User: The target is a putative pre-16S rRNA nuclease from unclassified Synechococcaceae.

Target sequence: MVVPQPRISALGLDVGNRRIGVAGCDGLGLLATGLGVVHRRSFRQDIAALQSWIDQRQAQILVVGIPLLADGSAGSQARQVKSLMRRMRPALKLPVEYVNERLTTVQASWDLHANGINTHGQKHLIDQQAAAVILQIWLDQMWLDQRRAQPFPPPQPERDPSTSDPPSPECL

Starting minibinder: SSEEKMIEQLAEYVRARRLLVALRAESGGGDPEIDYLLRFVRIKLQRAISKLADEGDEDRDEIAERVERRLQ

Computed backbone of the complex, before any changes:
Amino acid sequence: MVVPQPRISALGLDVGNRRIGVAGCDGLGLLATGLGVVHRRSFRQDIAALQSWIDQRQAQILVVGIPLLADGSAGSQARQVKSLMRRMRPALKLPVEYVNERLTTVQASWDLHANGINTHGQKHLIDQQAAAVILQIWLDQMWLDQRRAQPFPPPQPERDPSTSDPPSPECL
Amino acid sequence: SSEEKMIEQLAEYVRARRLLVALRAESGGGDPEIDYLLRFVRIKLQRAISKLADEGDEDRDEIAERVERRLQ
């Protein structure tokens, strides 16, 4: 019997001053895609909008991008995002994980243009794309971590140690 | 079929993404050519699966399962 990998539903967030980009993934955690944008208003309204996405996607975890400076350190904007998410977490009631990456609205726009998408007048597409990139970075890291956690297989003959070899010293 | 070819192409892009993720990790990050290719492939995949889910009878989970089967 094959034990399937746990399915996850993660919601990726690109938190900006005026808007929060939102992305989701498939149940296997293979591919991230943009879902929408929360236009920020009040703290309470922003929580309600995020909760609506959480409910619609049955999200189990929030993955939040934080901007790093060019030298790899966290600046004031990264601290502001973390502070906001800490304040929201009691109401959202989901774990929050952060992705440390140098993401910009300019990079998201450039990526969309490189794929033939005109972003004129469509800032929400840029925000969604940034959120999808954030979520995909996290998904890829989980895949890489699972691959790296698999040790080199020992020289293992068959299923169980049916060799009847003497037990290891620990067994004695 | 045309749909099977699209799923196979998506699986090939997923394989490329995974290779680039591993190469980026081995290099410690900061190679701009790897970073560019990785972003490009990620965006291509994100667009393609969203489009298939919007236009087809399959939802995103079904498409991902078909792609996963091709990844072995």

All structures and changes in binding discussed here are predicted, not measured.

For the first step, does the binder hold the target more tightly with leucine in place of Ala64?

Reply: Seemingly not; its predicted grip stays similar. On the binder's third helix, alanine touches target Asp26, whereas leucine meets Leu30. The binder resettles and its Arg17 loses hydrogen bonds, perhaps offsetting the hydrophobic gain. The starting design remains the incumbent.

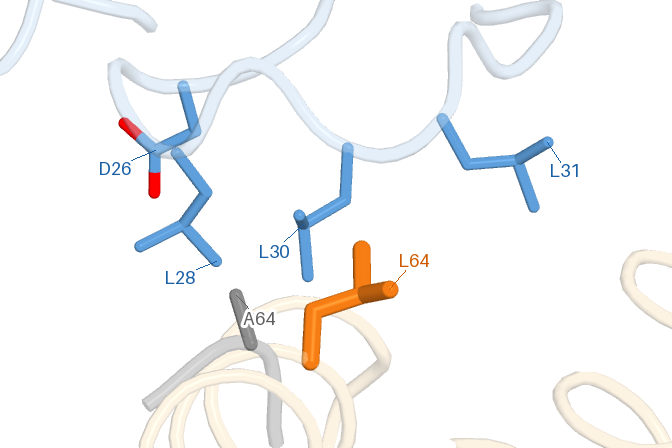
Leucine (orange) in place of Ala64 (gray), with target Asp26, Leu28, Leu30 and Leu31 in blue. In every panel, a dashed line is a polar contact in that particular model; the text counts only contacts that most of the models share.

User: Before I order histidine in place of Arg17, does it hurt binding?

Reply: No, it is predicted to be essentially neutral, and the incumbent stays. From the first helix, arginine hydrogen-bonds to target Gln136 and the Leu30 backbone and forms a salt bridge with Asp140. Histidine only grazes them, but the binder moves and its Arg24 pairs with Asp140, possibly helping to compensate.

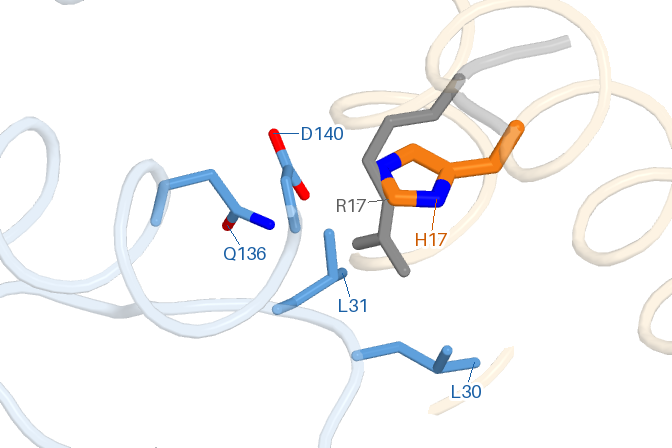
Histidine in place of Arg17, with target Leu30, Gln136 and Asp140.

User: Would I regret ordering isoleucine in place of Val14 together with leucine in place of Gln46?

Reply: Probably; predicted binding gets worse, so neither is kept. Position 14, on the first helix, merely trades a faint touch of target Leu31 for one of Leu30. Position 46, on the second, leaves target Thr33 and Ala132 for Gln129, and binder Arg17 loses hydrogen bonds. Neither substitution can be blamed individually.

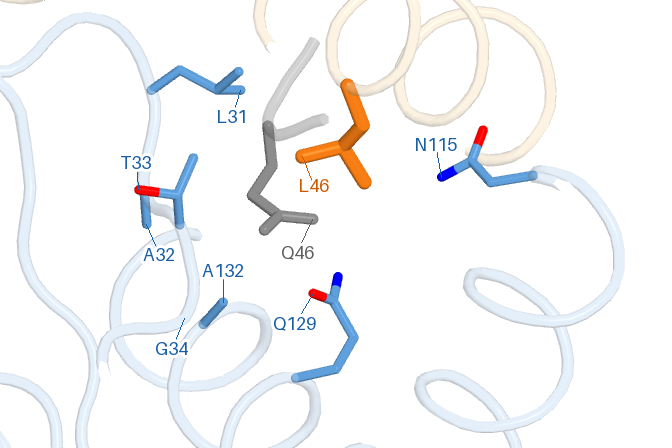
Leucine in place of Gln46, with target Thr33, Gln129 and Ala132.

User: Evaluate glycine in place of Leu19: better binder, worse or equivalent?

Reply: A better binder by prediction, and the new incumbent. Neither residue at this first-helix position keeps in contact with the target, so the contacts do not explain the gain. Glycine usually destabilizes helices, which makes this a poor basis for a general rule.

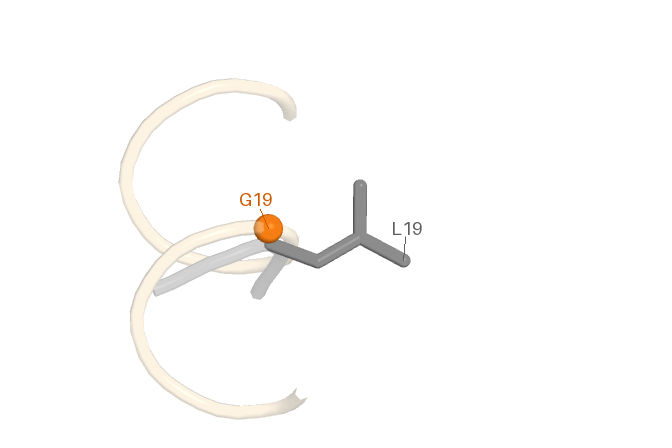
Glycine in place of Leu19, with no target residue near enough to show.

User: Is tyrosine in place of Arg17 likely to gain or lose affinity?

Reply: It is predicted to lose affinity and is dropped. Tyrosine hydrogen-bonds to target Asp140 but gives up the salt bridge, the Gln136 contact and the bond to the Leu30 backbone. Those losses may contribute, although histidine did without much the same contacts in the starting design.

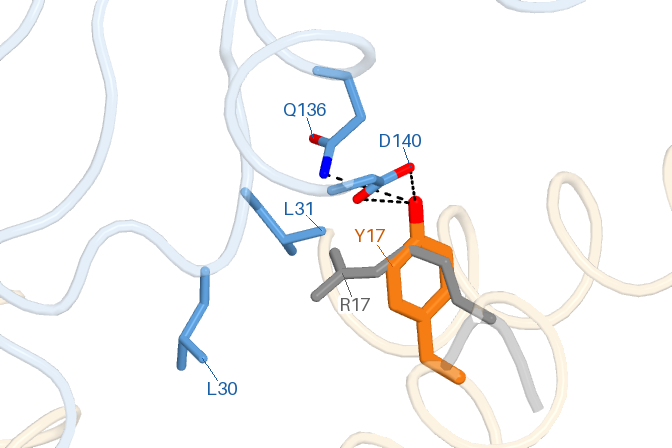
Tyrosine in place of Arg17, with target Leu30, Gln136 and Asp140.

User: Can phenylalanine in place of Arg60 be regarded as beneficial?

Reply: No, it is predicted to be inconsequential, and the incumbent stands. This third-helix arginine hydrogen-bonds to target Thr33, while the ring lies against Cys25, Asp26, Leu31, Ala32 and Thr33. Broader packing may just balance the missing bond and binder Leu45's lost contact with target Leu31.

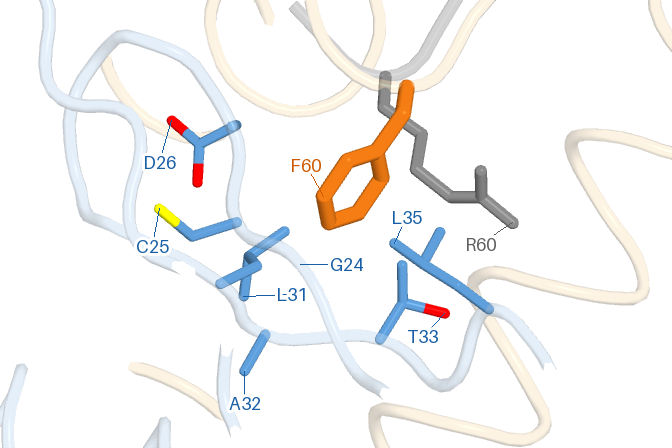
Phenylalanine in place of Arg60, with target Cys25, Asp26, Leu31, Ala32 and Thr33.

User: Does the binder hold on more tightly with valine in place of Arg18?

Reply: Seemingly not; its predicted grip loosens greatly, so arginine stays. On the first helix, Arg18 rests against target Trp143. Valine also reaches Arg147 and Phe152 as the binder repositions, but touching more residues need not help. It may lack a flat, charged group suited to the tryptophan ring.

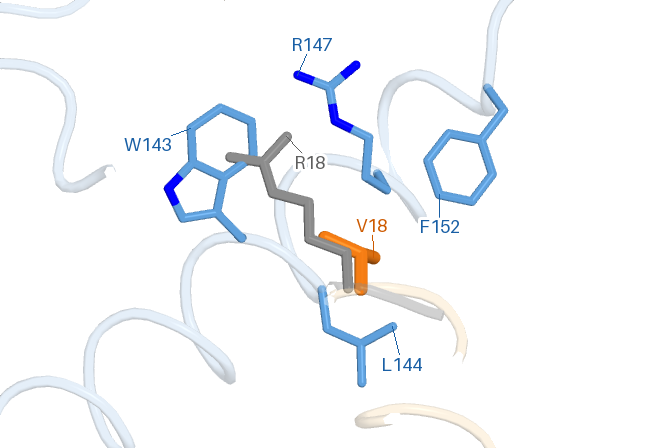
Valine in place of Arg18, with the old binder overlaid on the new pose, beside target Trp143, Arg147 and Phe152.

User: Would asparagine in place of Arg17 hurt binding?

Reply: Yes, predicted binding suffers, and the incumbent is unchanged. The short amide keeps none of arginine's contacts with target Leu30, Gln136 and Asp140. Binder Arg24 picks up Asp140, as it does with histidine, so that substitute salt bridge is apparently not enough by itself.

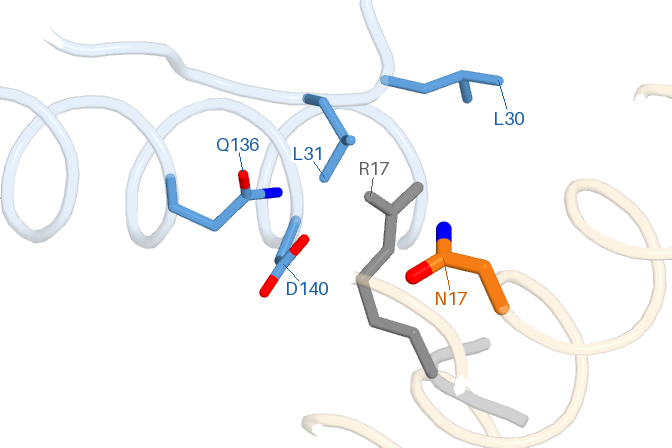
Asparagine in place of Arg17, with target Leu30, Gln136 and Asp140.

User: Would I regret aspartate in place of Ala25 combined with leucine in place of Ala64?

Reply: Probably; binding is predicted to worsen, and the pair is discarded. On the first helix, Asp25 turns faint contacts into packing against target Leu144 and a salt bridge with Arg148. Leu64 exchanges target Asp26 for Leu30 and Leu31. However, the binder moves, and its Asp61 loses a salt bridge with target Arg7. Leu64 alone looks neutral on the starting design, which casts suspicion on the aspartate or the combination.

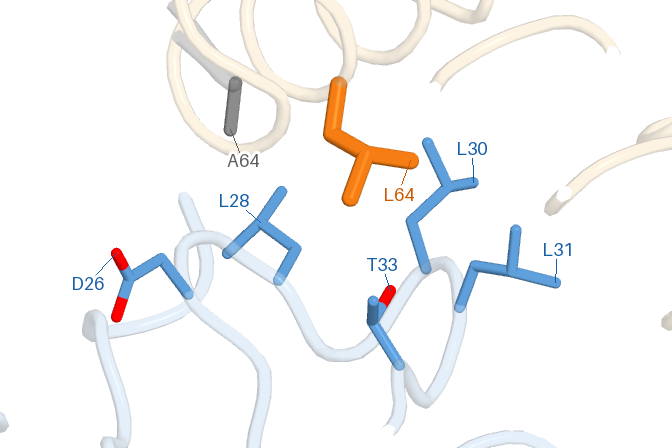
Leucine in place of Ala64, with target Asp26, Leu30 and Leu31.

User: Evaluate lysine in place of Arg18: better, worse or equivalent?

Reply: A much worse binder by prediction, so it is not kept. Lysine preserves both the positive charge and the contact with target Trp143. Charge alone therefore seems insufficient, and arginine's planar guanidinium group may be what matters.

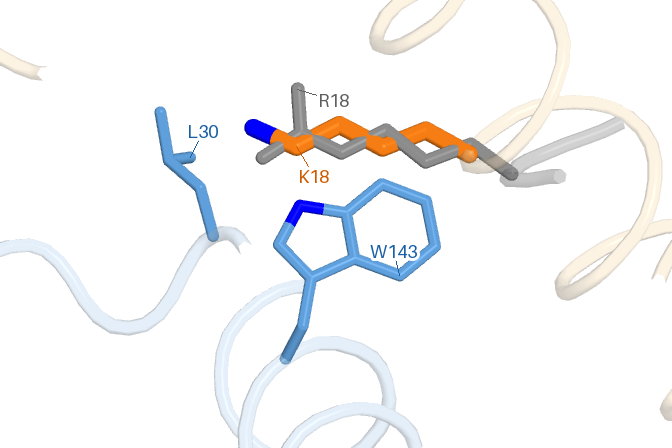
Lysine in place of Arg18, with target Leu30 and Trp143.

User: Assess phenylalanine in place of Val14 together with leucine in place of Ala64: a gain or loss of affinity?

Reply: A predicted gain, and both join Gly19 in the incumbent. Valine only brushes target Leu30 and Leu31, whereas phenylalanine packs against both. Leu64 keeps the Asp26 contact and adds Leu30, so the pair plausibly covers this hydrophobic loop from the first and third helices. Binder Arg42 also gains hydrogen bonds to target Gln129 and the Ala32 backbone. Phe14 is not introduced alone, so the credit belongs to the pair.

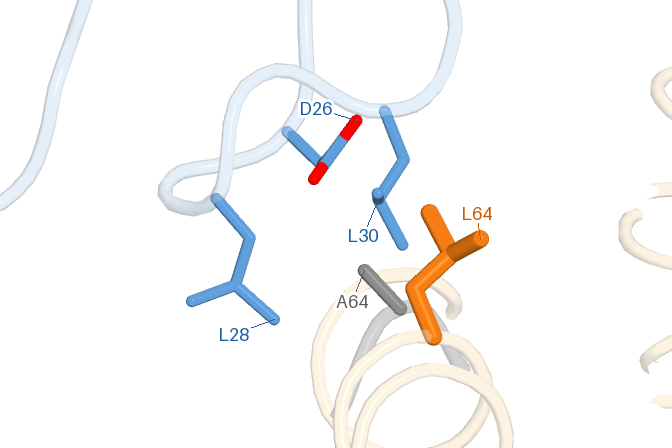
Leucine in place of Ala64, with target Asp26, Leu28 and Leu30.

User: On this incumbent, is tyrosine in place of Arg17 beneficial?

Reply: No, it is again predicted to be detrimental, and arginine stays. A hydrogen bond replaces the salt bridge to target Asp140, and the Gln136 contact goes. Arginine already lacks its bond to the Leu30 backbone here, so losing that bond cannot explain both tyrosine results.

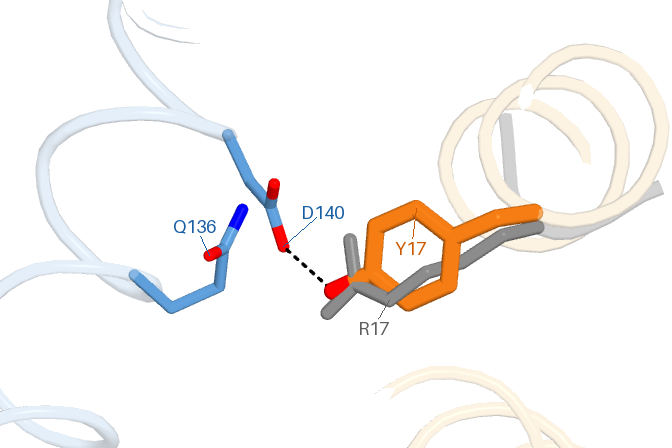
Tyrosine in place of Arg17, with target Gln136 and Asp140.

User: Does asparagine in place of Phe14 give a tighter hold?

Reply: Seemingly not; the modelled grip is far looser, so Phe14 is retained. The small polar side chain only skims target Leu30, where the ring covers both Leu30 and Leu31. This suggests that the loop rewards a large hydrophobic partner.

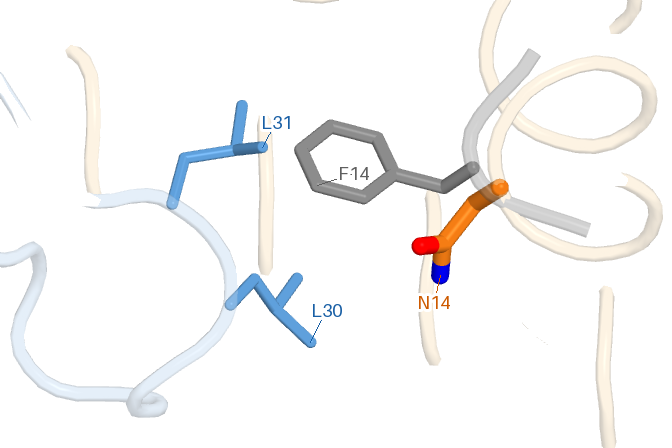
Asparagine in place of Phe14, with target Leu30 and Leu31.

User: Before I order methionine in place of Arg18, does it hurt?

Reply: Yes, predicted binding suffers badly, and the incumbent holds. Methionine still lies against target Trp143, as valine and lysine do. Branched, charged and long nonpolar replacements all fall short, consistent with the guanidinium stacking on the ring, though the contacts alone do not establish that.

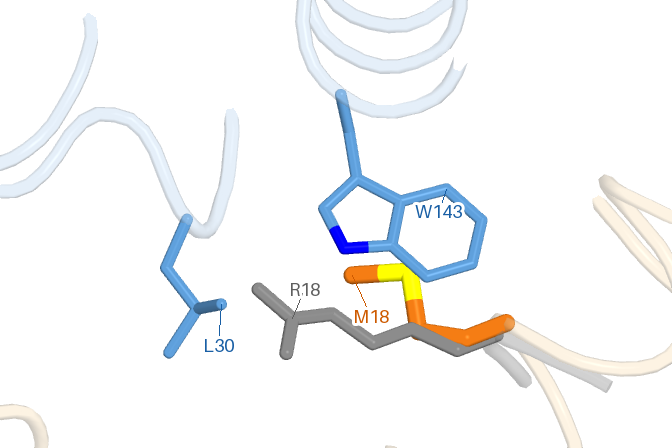
Methionine in place of Arg18, with target Leu30 and Trp143.

User: Is leucine in place of Arg60 something I'd regret?

Reply: Probably; predicted binding gets much worse, so it is set aside. Arginine here only lightly touches target Leu31 and Thr33, and leucine makes no lasting contact. The binder shifts, and its Arg39 loses a salt bridge with target Asp111, although Arg42 gains one. Since phenylalanine is tolerated in an earlier incumbent, reach or a flat end may matter more than charge.

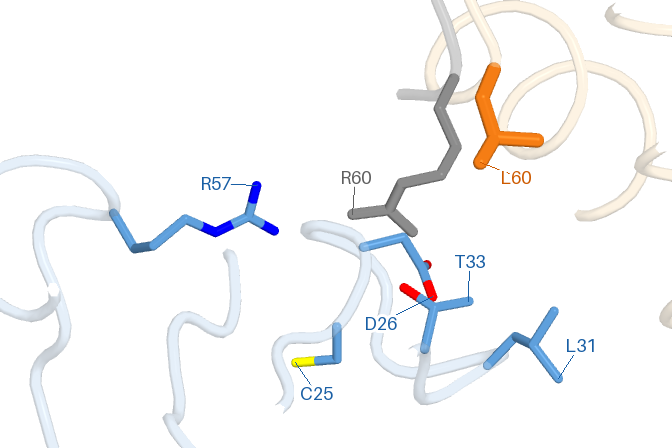
Leucine in place of Arg60, with target Leu31 and Thr33.

User: Evaluate alanine in place of Lys44: better, worse or equivalent?

Reply: Equivalent by prediction, so the incumbent keeps lysine. This second-helix side chain leans on target Asn115, which alanine hardly reaches. That contact appears to contribute little.

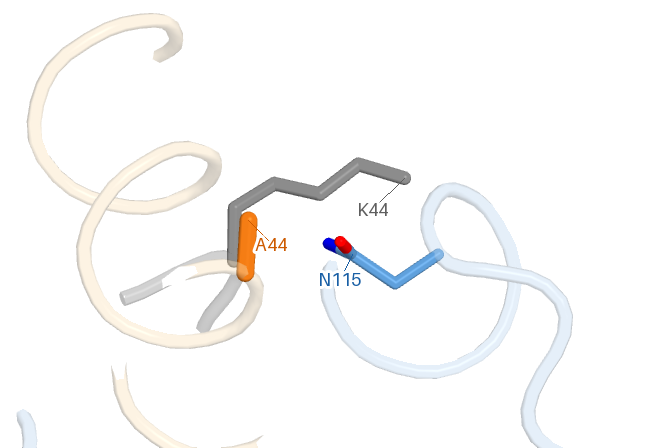
Alanine in place of Lys44, with target Asn115.

User: Is valine in place of Ala22 likely to gain or lose affinity?

Reply: It is predicted to gain affinity and becomes the incumbent. On the first helix, alanine only grazes target Trp143, Leu144 and Arg147, while valine settles against Trp143. The extra nonpolar bulk may fill space beside the ring, outweighing the contact that binder Ala25 loses with target Leu144 as the helices adjust.

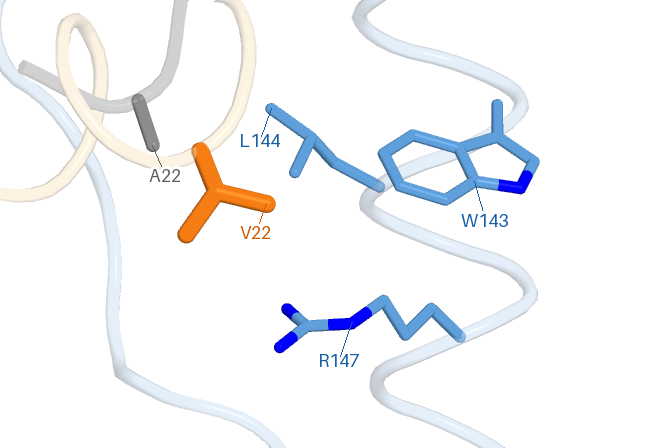
Valine in place of Ala22, with target Trp143, Leu144 and Arg147.

User: Can isoleucine in place of Leu45 be regarded as beneficial?

Reply: No, it is predicted to be strongly detrimental, and leucine stays. Both touch target Leu31 from the second helix, but with isoleucine the binder moves: its Phe14 loses Leu31, and its Arg39 loses packing with target Leu103 and Asp111. Branching nearer the backbone may disturb the fit around Leu31.

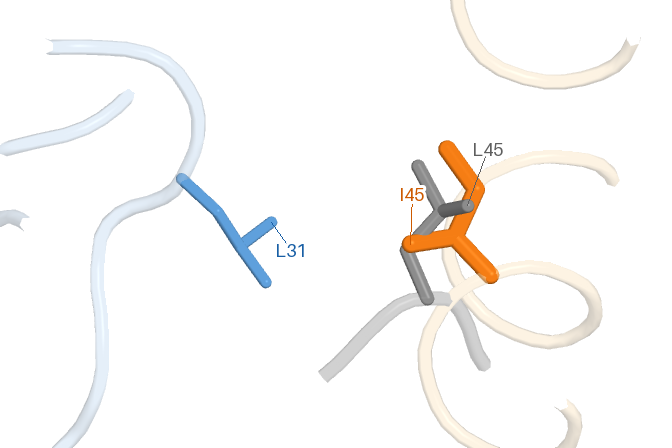
Isoleucine in place of Leu45, with target Leu31.

User: Which design is best overall?

Reply: The one carrying Phe14, Gly19, Val22 and Leu64. It is predicted to bind far better than the start, with a confidently modelled interface.

Final sequence: SSEEKMIEQLAEYFRARRGLVVLRAESGGGDPEIDYLLRFVRIKLQRAISKLADEGDEDRDEILERVERRLQ

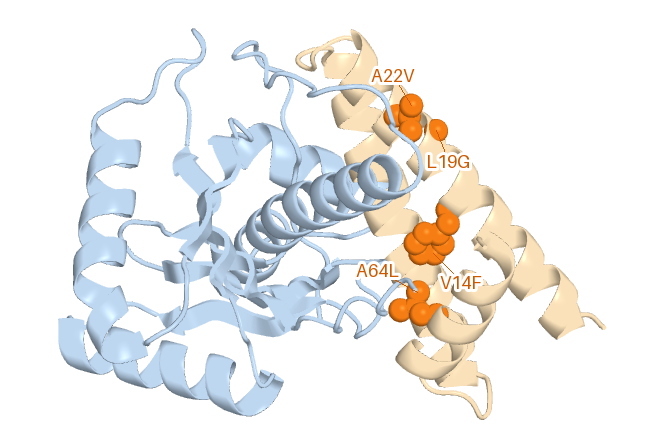
The final complex, with the target pale blue, the binder pale orange and side chains that differ from the start as orange spheres.

User: What does this target want from a binder?

Reply: The predictions favor hydrophobic cover for the target's Leu30 and Leu31, supplied by binder Phe14, Leu45 and Leu64. At target Trp143 they favor arginine specifically at binder position 18, with small hydrophobic residues at 21 and 22. Binder Arg17 suits target Gln136 and Asp140, though histidine is tolerated in the starting design. Position 60 seems to need arginine's reach or an aromatic ring near target Leu31 and Thr33.

In the final model, binder Arg39 also pairs with target Asp111, Arg42 bonds to Gln129 and the Ala32 backbone, and Arg47 bonds to the Asn115 backbone, but no substitution tests these directly. Lys44 looks dispensable, and the benefit of Gly19 remains unexplained.

The predictions argue against asparagine at 14, tyrosine or asparagine at 17, valine, lysine or methionine at 18, isoleucine at 45 and leucine at 60. Even conservative substitutions that keep their contacts can carry a large predicted cost.